The helical surface of the bacterial small ribosomal subunit protein bS20 poses a problem of mixed chemistry. Aliphatic side chains lie among hydroxyls, amides and charges of both signs, so a binder must cover nonpolar carbon without leaving the neighbouring polar groups short of partners.

The target sequence is: MANHKSALKRNRQSIVRRDRNRINRSKVKTVIKKIEAAMEVEDSVEKAQEALVAAIPVIERASVKGAFHKKTASRKVSRLTKKVNNFARSKESAA

The starting design, a 65-residue minibinder, is: LNDSDLDDLEVIRDLAELVAIAAASGHEKVFEVALPFLQRAQTALIEKIRRREAENGGGAKEQNQ

This is the structural model for those sequences.
């Protein structure tokens, strides 16, 4: 009876780790979509900036946990920040 | 500087602009969260450059002989 307990424990730990990485990558995709929606659908600088600020720690945490390489995380942050800044500037010019 | 350093400098520039826009718009929550991230990006770039210079510039470095 007990010889199977170790295999179940080991399998459960592997599932938990795999699910955690998937969850972290999914969180990054969700926060990126929120930033894009704030610019394209909601057309709101404030919402885009709030979504970006919320996304930065999610992307950074995912990189620390190994879901992304650190350089990939930096590129994602740079691209998103530049998009939001360009969006904010375009709204000010249109005023 | 290499291409990686230029990428890091672009992140720093973009974050500095975000901080400035948030401050001008009165979005204090955005400003307060973005500022530490900018500071970490600056520190990380400085440390990367210092580490690389220590490796390259110390080629014939005197170690106790």
């Amino acid at each position: 009876m007990a010889n199977h307990k170790s295999a179940l424990k080991r399998n459960r730990q592997s599932i938990v780790r795999r699910d955690r990485n998937r969850i972290n990558r999914s969180k990054v995709k969700t926060v990126i979509k929120k930033i894009e929606a704030a610019m394209e659908v909601e057309d709101s600088v404030e919402k885009a900036q709030e979504a970006l600020v919320a996304a930065i720690p999610v992307i950074e945490r995912a990189s620390v946990k190994g879901a992304f390489h650190k350089k990939t995380a930096s590129r994602k942050v740079s691209r998103l920040t530049k998009k939001v800044n360009n969006f904010a500037r375009s709204k000010e010019s249109a005023a | 500087l290499n291409d990686s350093d230029l990428d890091d400098l672009e992140v720093i520039r973009d974050l500095a602009e975000l901080v400035a826009i948030a401050a001008a718009s009165g979005h204090e929550k955005v400003f307060e969260v973005a500022l530490p991230f900018l500071q970490r990006a600056q520190t990380a770039l400085i440390e990367k450059i210092r580490r690389r210079e220590a490796e390259n510039g110390g080629g014939a470095k005197e170690q106790n002989q």

All structures and outcomes here are computed predictions, not measurements, and real binding may differ. The binder meets the target through helix 1, helix 2 and the loop between them. Each trial makes a mutation in the incumbent, the best design so far, and is judged against it.

## Trial 1: L18S

L18, on binder helix 1, rests against target Q49 and L52. With L18S the design ranks worse, and leucine stays. The model cannot place this variant reliably, so the explanation is an inference: serine is probably too small and polar to replace the leucine's packing.

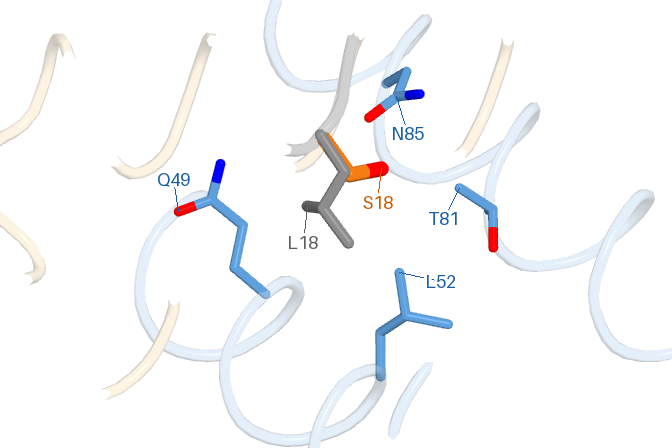
L18S is laid onto the earlier pose, with the old side chain gray, the new one orange, and target Q49, L52, T81 and N85 blue. Dashes in these pictures mark polar contacts in a single prediction; some don't hold up in repeat predictions, and the text doesn't count them.

## Trial 2: D14N

D14, on helix 1, hydrogen-bonds to target S78, lies against T81 and K82, and makes a backbone hydrogen bond to N85. The D14N variant is superior by the score and becomes the incumbent. Asparagine keeps these contacts and adds a hydrogen bond to the S78 backbone, while binder D7 gains a salt bridge with target R75. The likely advantage is that an amide can donate hydrogen bonds, whereas a carboxylate only accepts them.

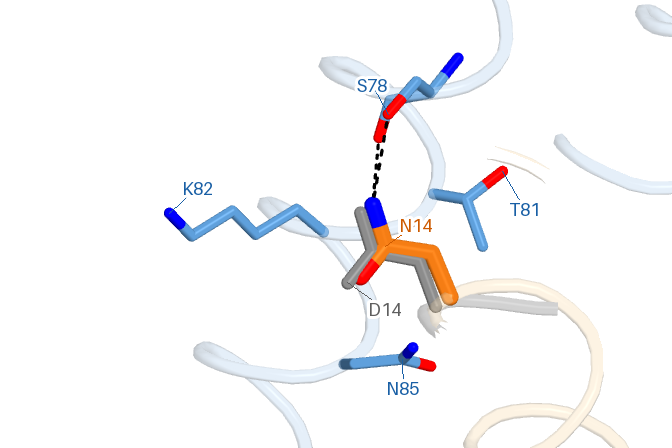
D14N is shown with target S78, T81, K82 and N85.

## Trial 3: V33K

V33K replaces a helix 2 valine that touches target V53. The variant ranks better and is carried forward. Lysine touches the same residue, presumably through its methylene groups, so the contacts do not explain the gain.

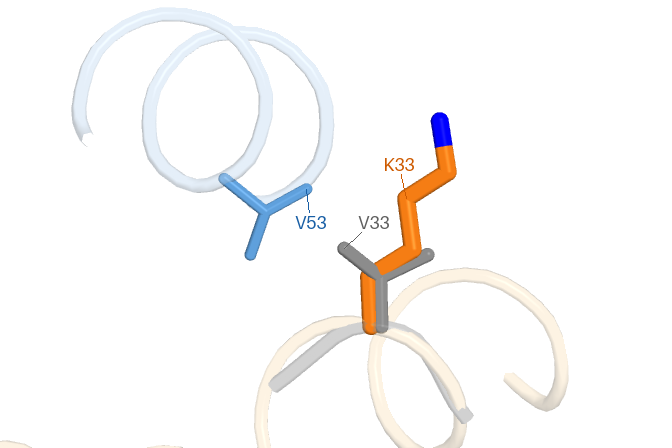
V33K appears beside target V53.

## Trial 4: L18N

In the incumbent, binder L18 contacts target T81 as well as Q49 and L52. L18N makes the design far less likely to bind, by the model, and is discarded. No dependable pose emerges. Since asparagine approaches leucine in size, polarity may matter here as well as volume.

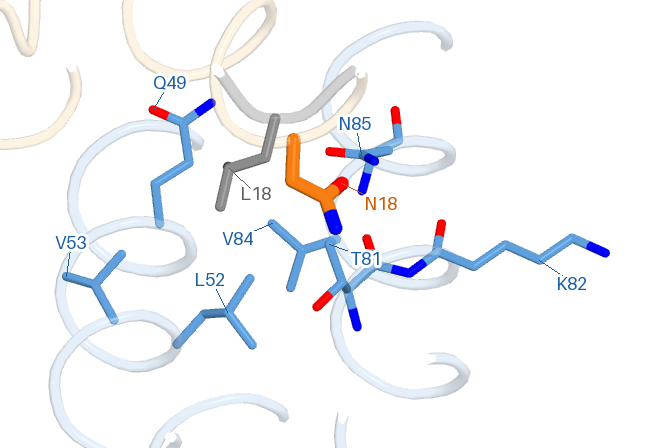
L18N is laid onto the earlier pose, near target Q49, L52, T81 and N85.

## Trial 5: L18T

L18T puts a short, branched alcohol in place of the leucine facing target Q49, L52 and T81. The result is inferior by the score and is not kept. Threonine hydrogen-bonds to target N85 but gives up the leucine's packing, apparently a poor exchange.

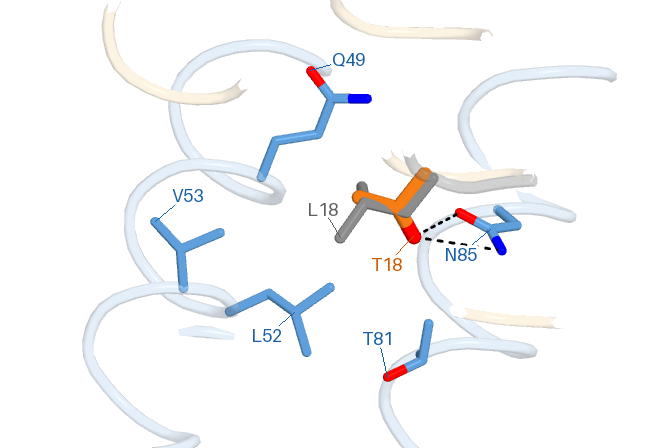
L18T is shown among target Q49, L52, V53, T81 and N85.

## Trial 6: A34V

A34, on helix 2, only grazes target V53. Enlarged by A34V, the design ranks worse, so alanine remains. Valine makes no more of the V53 contact, and binder L18 loses touch with target L52, which suggests that the added bulk disturbs nearby packing.

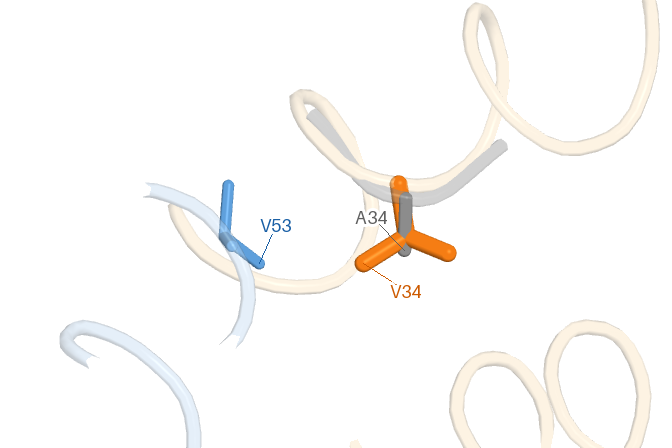
A34V is drawn with target V53.

## Trial 7: L18H

L18H substitutes an imidazole for the aliphatic group lying against target Q49, L52 and T81. This variant ranks far worse, and the incumbent stands. Its placement on the target is uncertain, but the result fits the serine, asparagine and threonine variants: this position seems to need a nonpolar side chain.

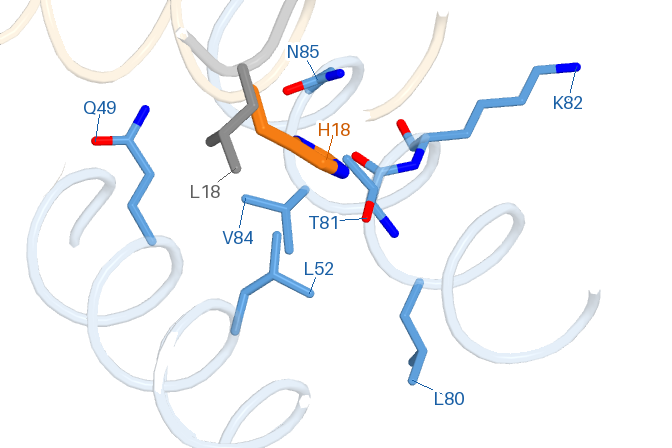
L18H is laid onto the earlier pose, near target Q49, L52, T81 and V84.

## Trial 8: S25D

S25D introduces a negative charge on helix 1, where serine brushes target E92. By the score the variant is far inferior, and it is dropped. The binder adopts a different pose in which aspartate has no consistent partner. Repulsion from E92 is a plausible cause.

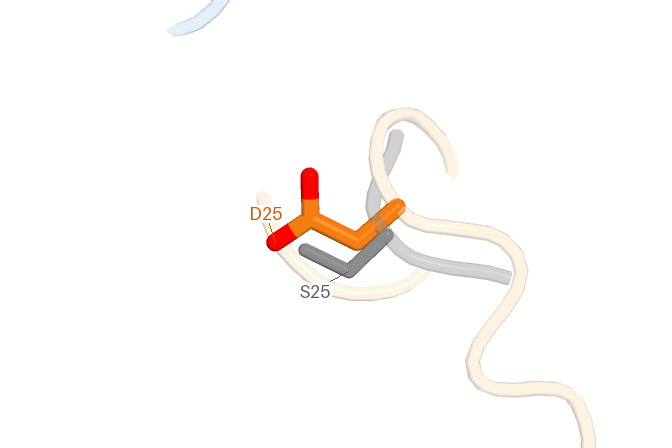
S25D is shown with the old binder laid onto the new pose and no target residue close enough to draw.

## Trial 9: H27N

The binder's loop residue H27 leans on target V45 and E46 and hydrogen-bonds to Q49. H27N leaves the ranking about the same, and histidine is retained. Asparagine preserves only the bond to Q49, suggesting that the ring's packing contributes little.

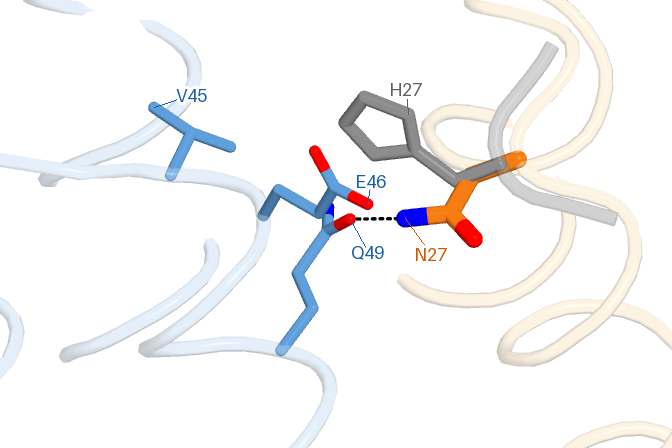
H27N appears with target V45, E46 and Q49.

## Trial 10: F37A

F37A removes a helix 2 aromatic ring that covers target V53, I56 and P57. The variant is roughly level with the incumbent and does not displace it. Alanine still reaches I56, and binder D8 gains a hydrogen bond to target S74, which may offset the lost packing.

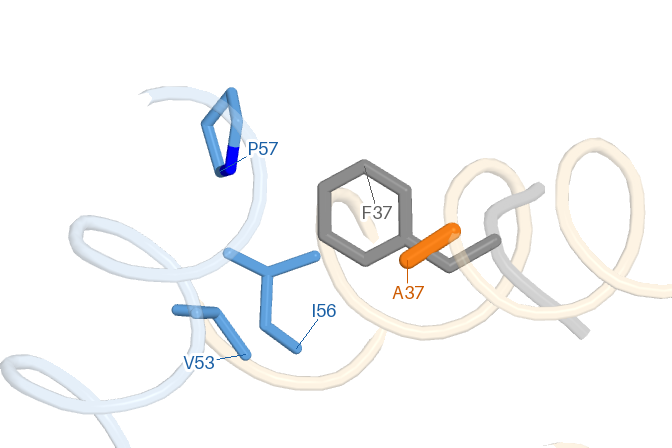
F37A is shown against target V53, I56 and P57.

## Trial 11: E17W

E17, on helix 1, contacts target N85 and forms a salt bridge with R89. After E17W, the design is less likely to bind, by the model, so glutamate stays. The pose shifts, and tryptophan lies against target V64 and K70 instead. Either the lost charge or the indole's bulk could be responsible.

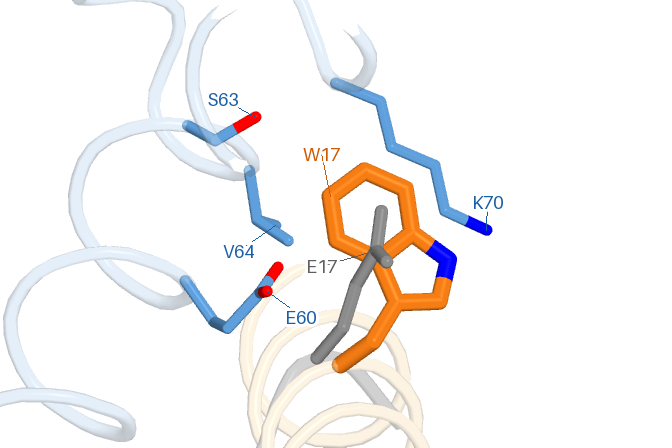
E17W is shown near target E60, S63, V64 and K70, with the old binder laid onto the new pose.

## Trial 12: N14A

N14A removes the amide from the binder residue that hydrogen-bonds to target S78 and N85 and touches T81 and K82. It ranks far worse and is rejected. The binder docks differently, leaving alanine without a lasting contact. The amide's bonds to S78 probably help hold helix 1 in register.

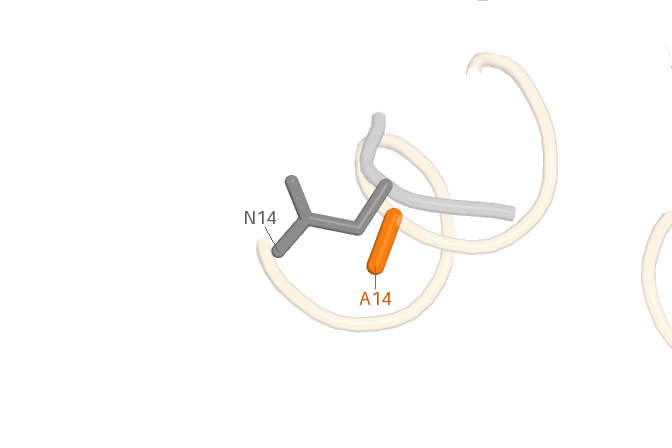
N14A is shown with the old binder laid onto the new pose and no target residue in range.

## Trial 13: F37L

F37L exchanges the ring over target V53, I56 and P57 for a smaller aliphatic group. By the model this variant is more likely to bind, and it becomes the incumbent. Leucine retains V53 and I56, while binder D8 gains a hydrogen bond to target S74 and binder V11 now meets target V77. Taken with F37A, this suggests that removing the ring lets helix 1 settle, and that leucine preserves packing which alanine sacrifices.

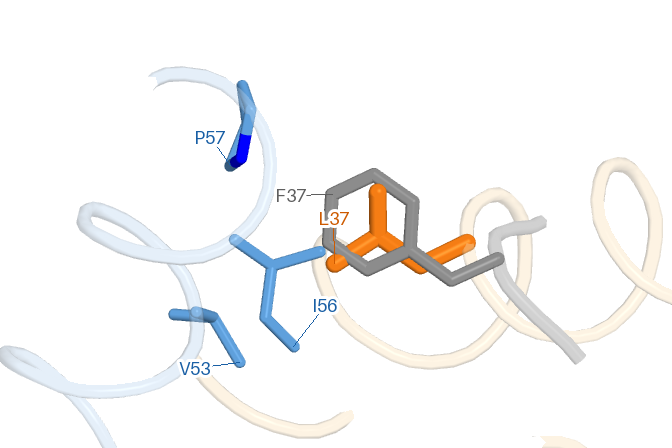
F37L is drawn with target V53, I56 and P57.

## Trial 14: N14Q

N14Q adds a methylene to the binder side chain bonded to target S78, beside T81 and K82. The variant is far inferior by the score, and asparagine remains. Glutamine finds no stable contact, and the pose changes. An amide alone thus seems insufficient; its reach probably has to match the site.

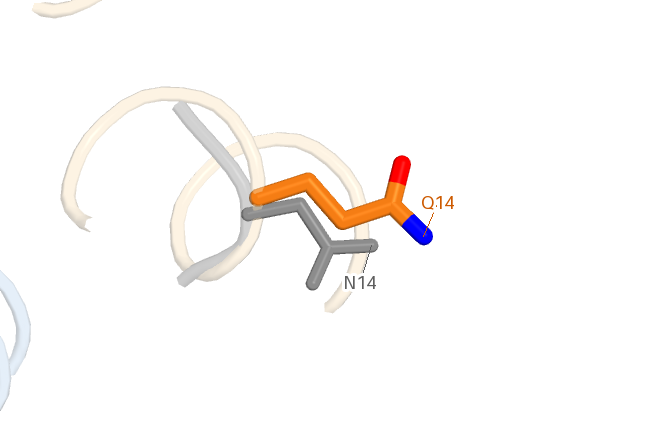
N14Q is shown with the old binder laid onto the new pose and no target residue nearby.

## Trial 15: V11I

V11, on helix 1, sits against target S74, V77 and S78. Lengthening it through V11I gives a design that ranks far worse and is set aside. In the shifted pose isoleucine has no steady partner, binder D8 loses its bond to target S74, and binder N14 leaves target K82. The space may be too tight for another carbon.

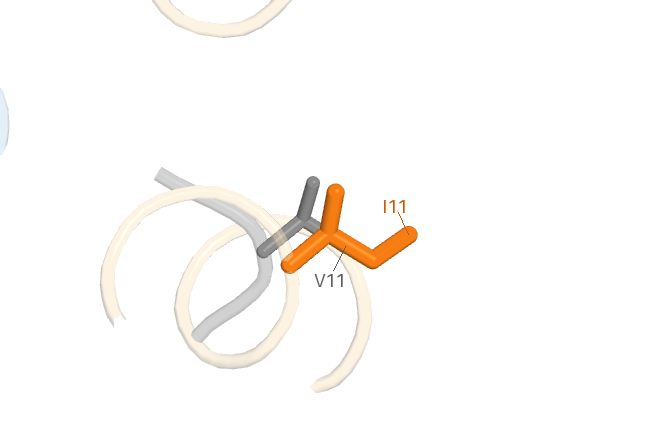
V11I is shown with the old binder laid onto the new pose and no target residue within drawing distance.

## Trial 16: D7P

D7P places proline early in helix 1, where aspartate lies against target R75. The model rates the variant far less likely to bind, and the incumbent is unchanged. The binder takes another pose, with no persistent contact from proline. This residue lacks both a negative charge and a backbone NH, so lost attraction or a distorted helix could explain the result.

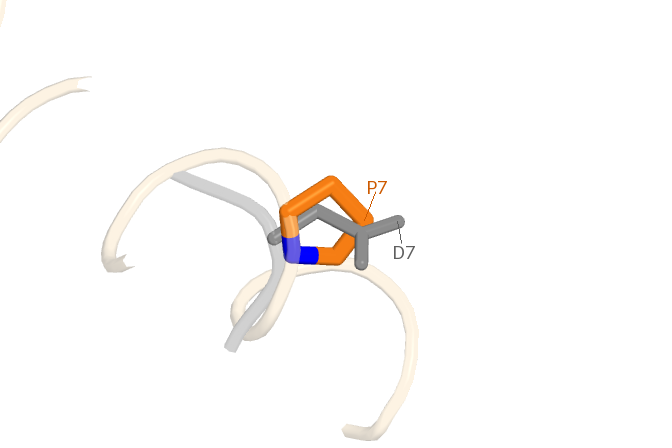
D7P is shown with the old binder laid onto the new pose and no target residue close by.

## What the target asks of a binder

The best design carries D14N, V33K and F37L. It ranks far better than the start, and its interface is predicted with confidence.

Its sequence is: LNDSDLDDLEVIRNLAELVAIAAASGHEKVFEKALPLLQRAQTALIEKIRRREAENGGGAKEQNQ

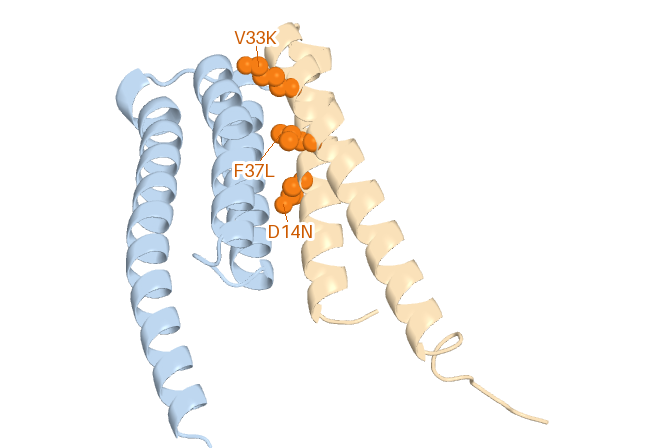
The final complex shows the target in pale blue and the binder in pale orange, with the D14N, V33K and F37L side chains as orange spheres.

The predictions favor a closely fitted helix 1, with valine at binder position 11 against target S74, V77 and S78, asparagine at 14 bonding to S78, and leucine at 18 over Q49, L52 and T81. Acidic residues at binder positions 7 and 17, near target R75 and R89, are also preferred, although each is compared only with a drastic replacement.

On helix 2, the predictions favor lysine over valine at 33, a small residue at 34, and a medium-sized aliphatic side chain at 37 against target V53 and I56. Binder position 27 accepts histidine or asparagine, both bonding to target Q49. The changes to avoid in the binder, by the model, are polar groups at 18, a shorter or longer side chain at 14, extra bulk at 11 or 34, tryptophan at 17, aspartate at 25 and proline at 7.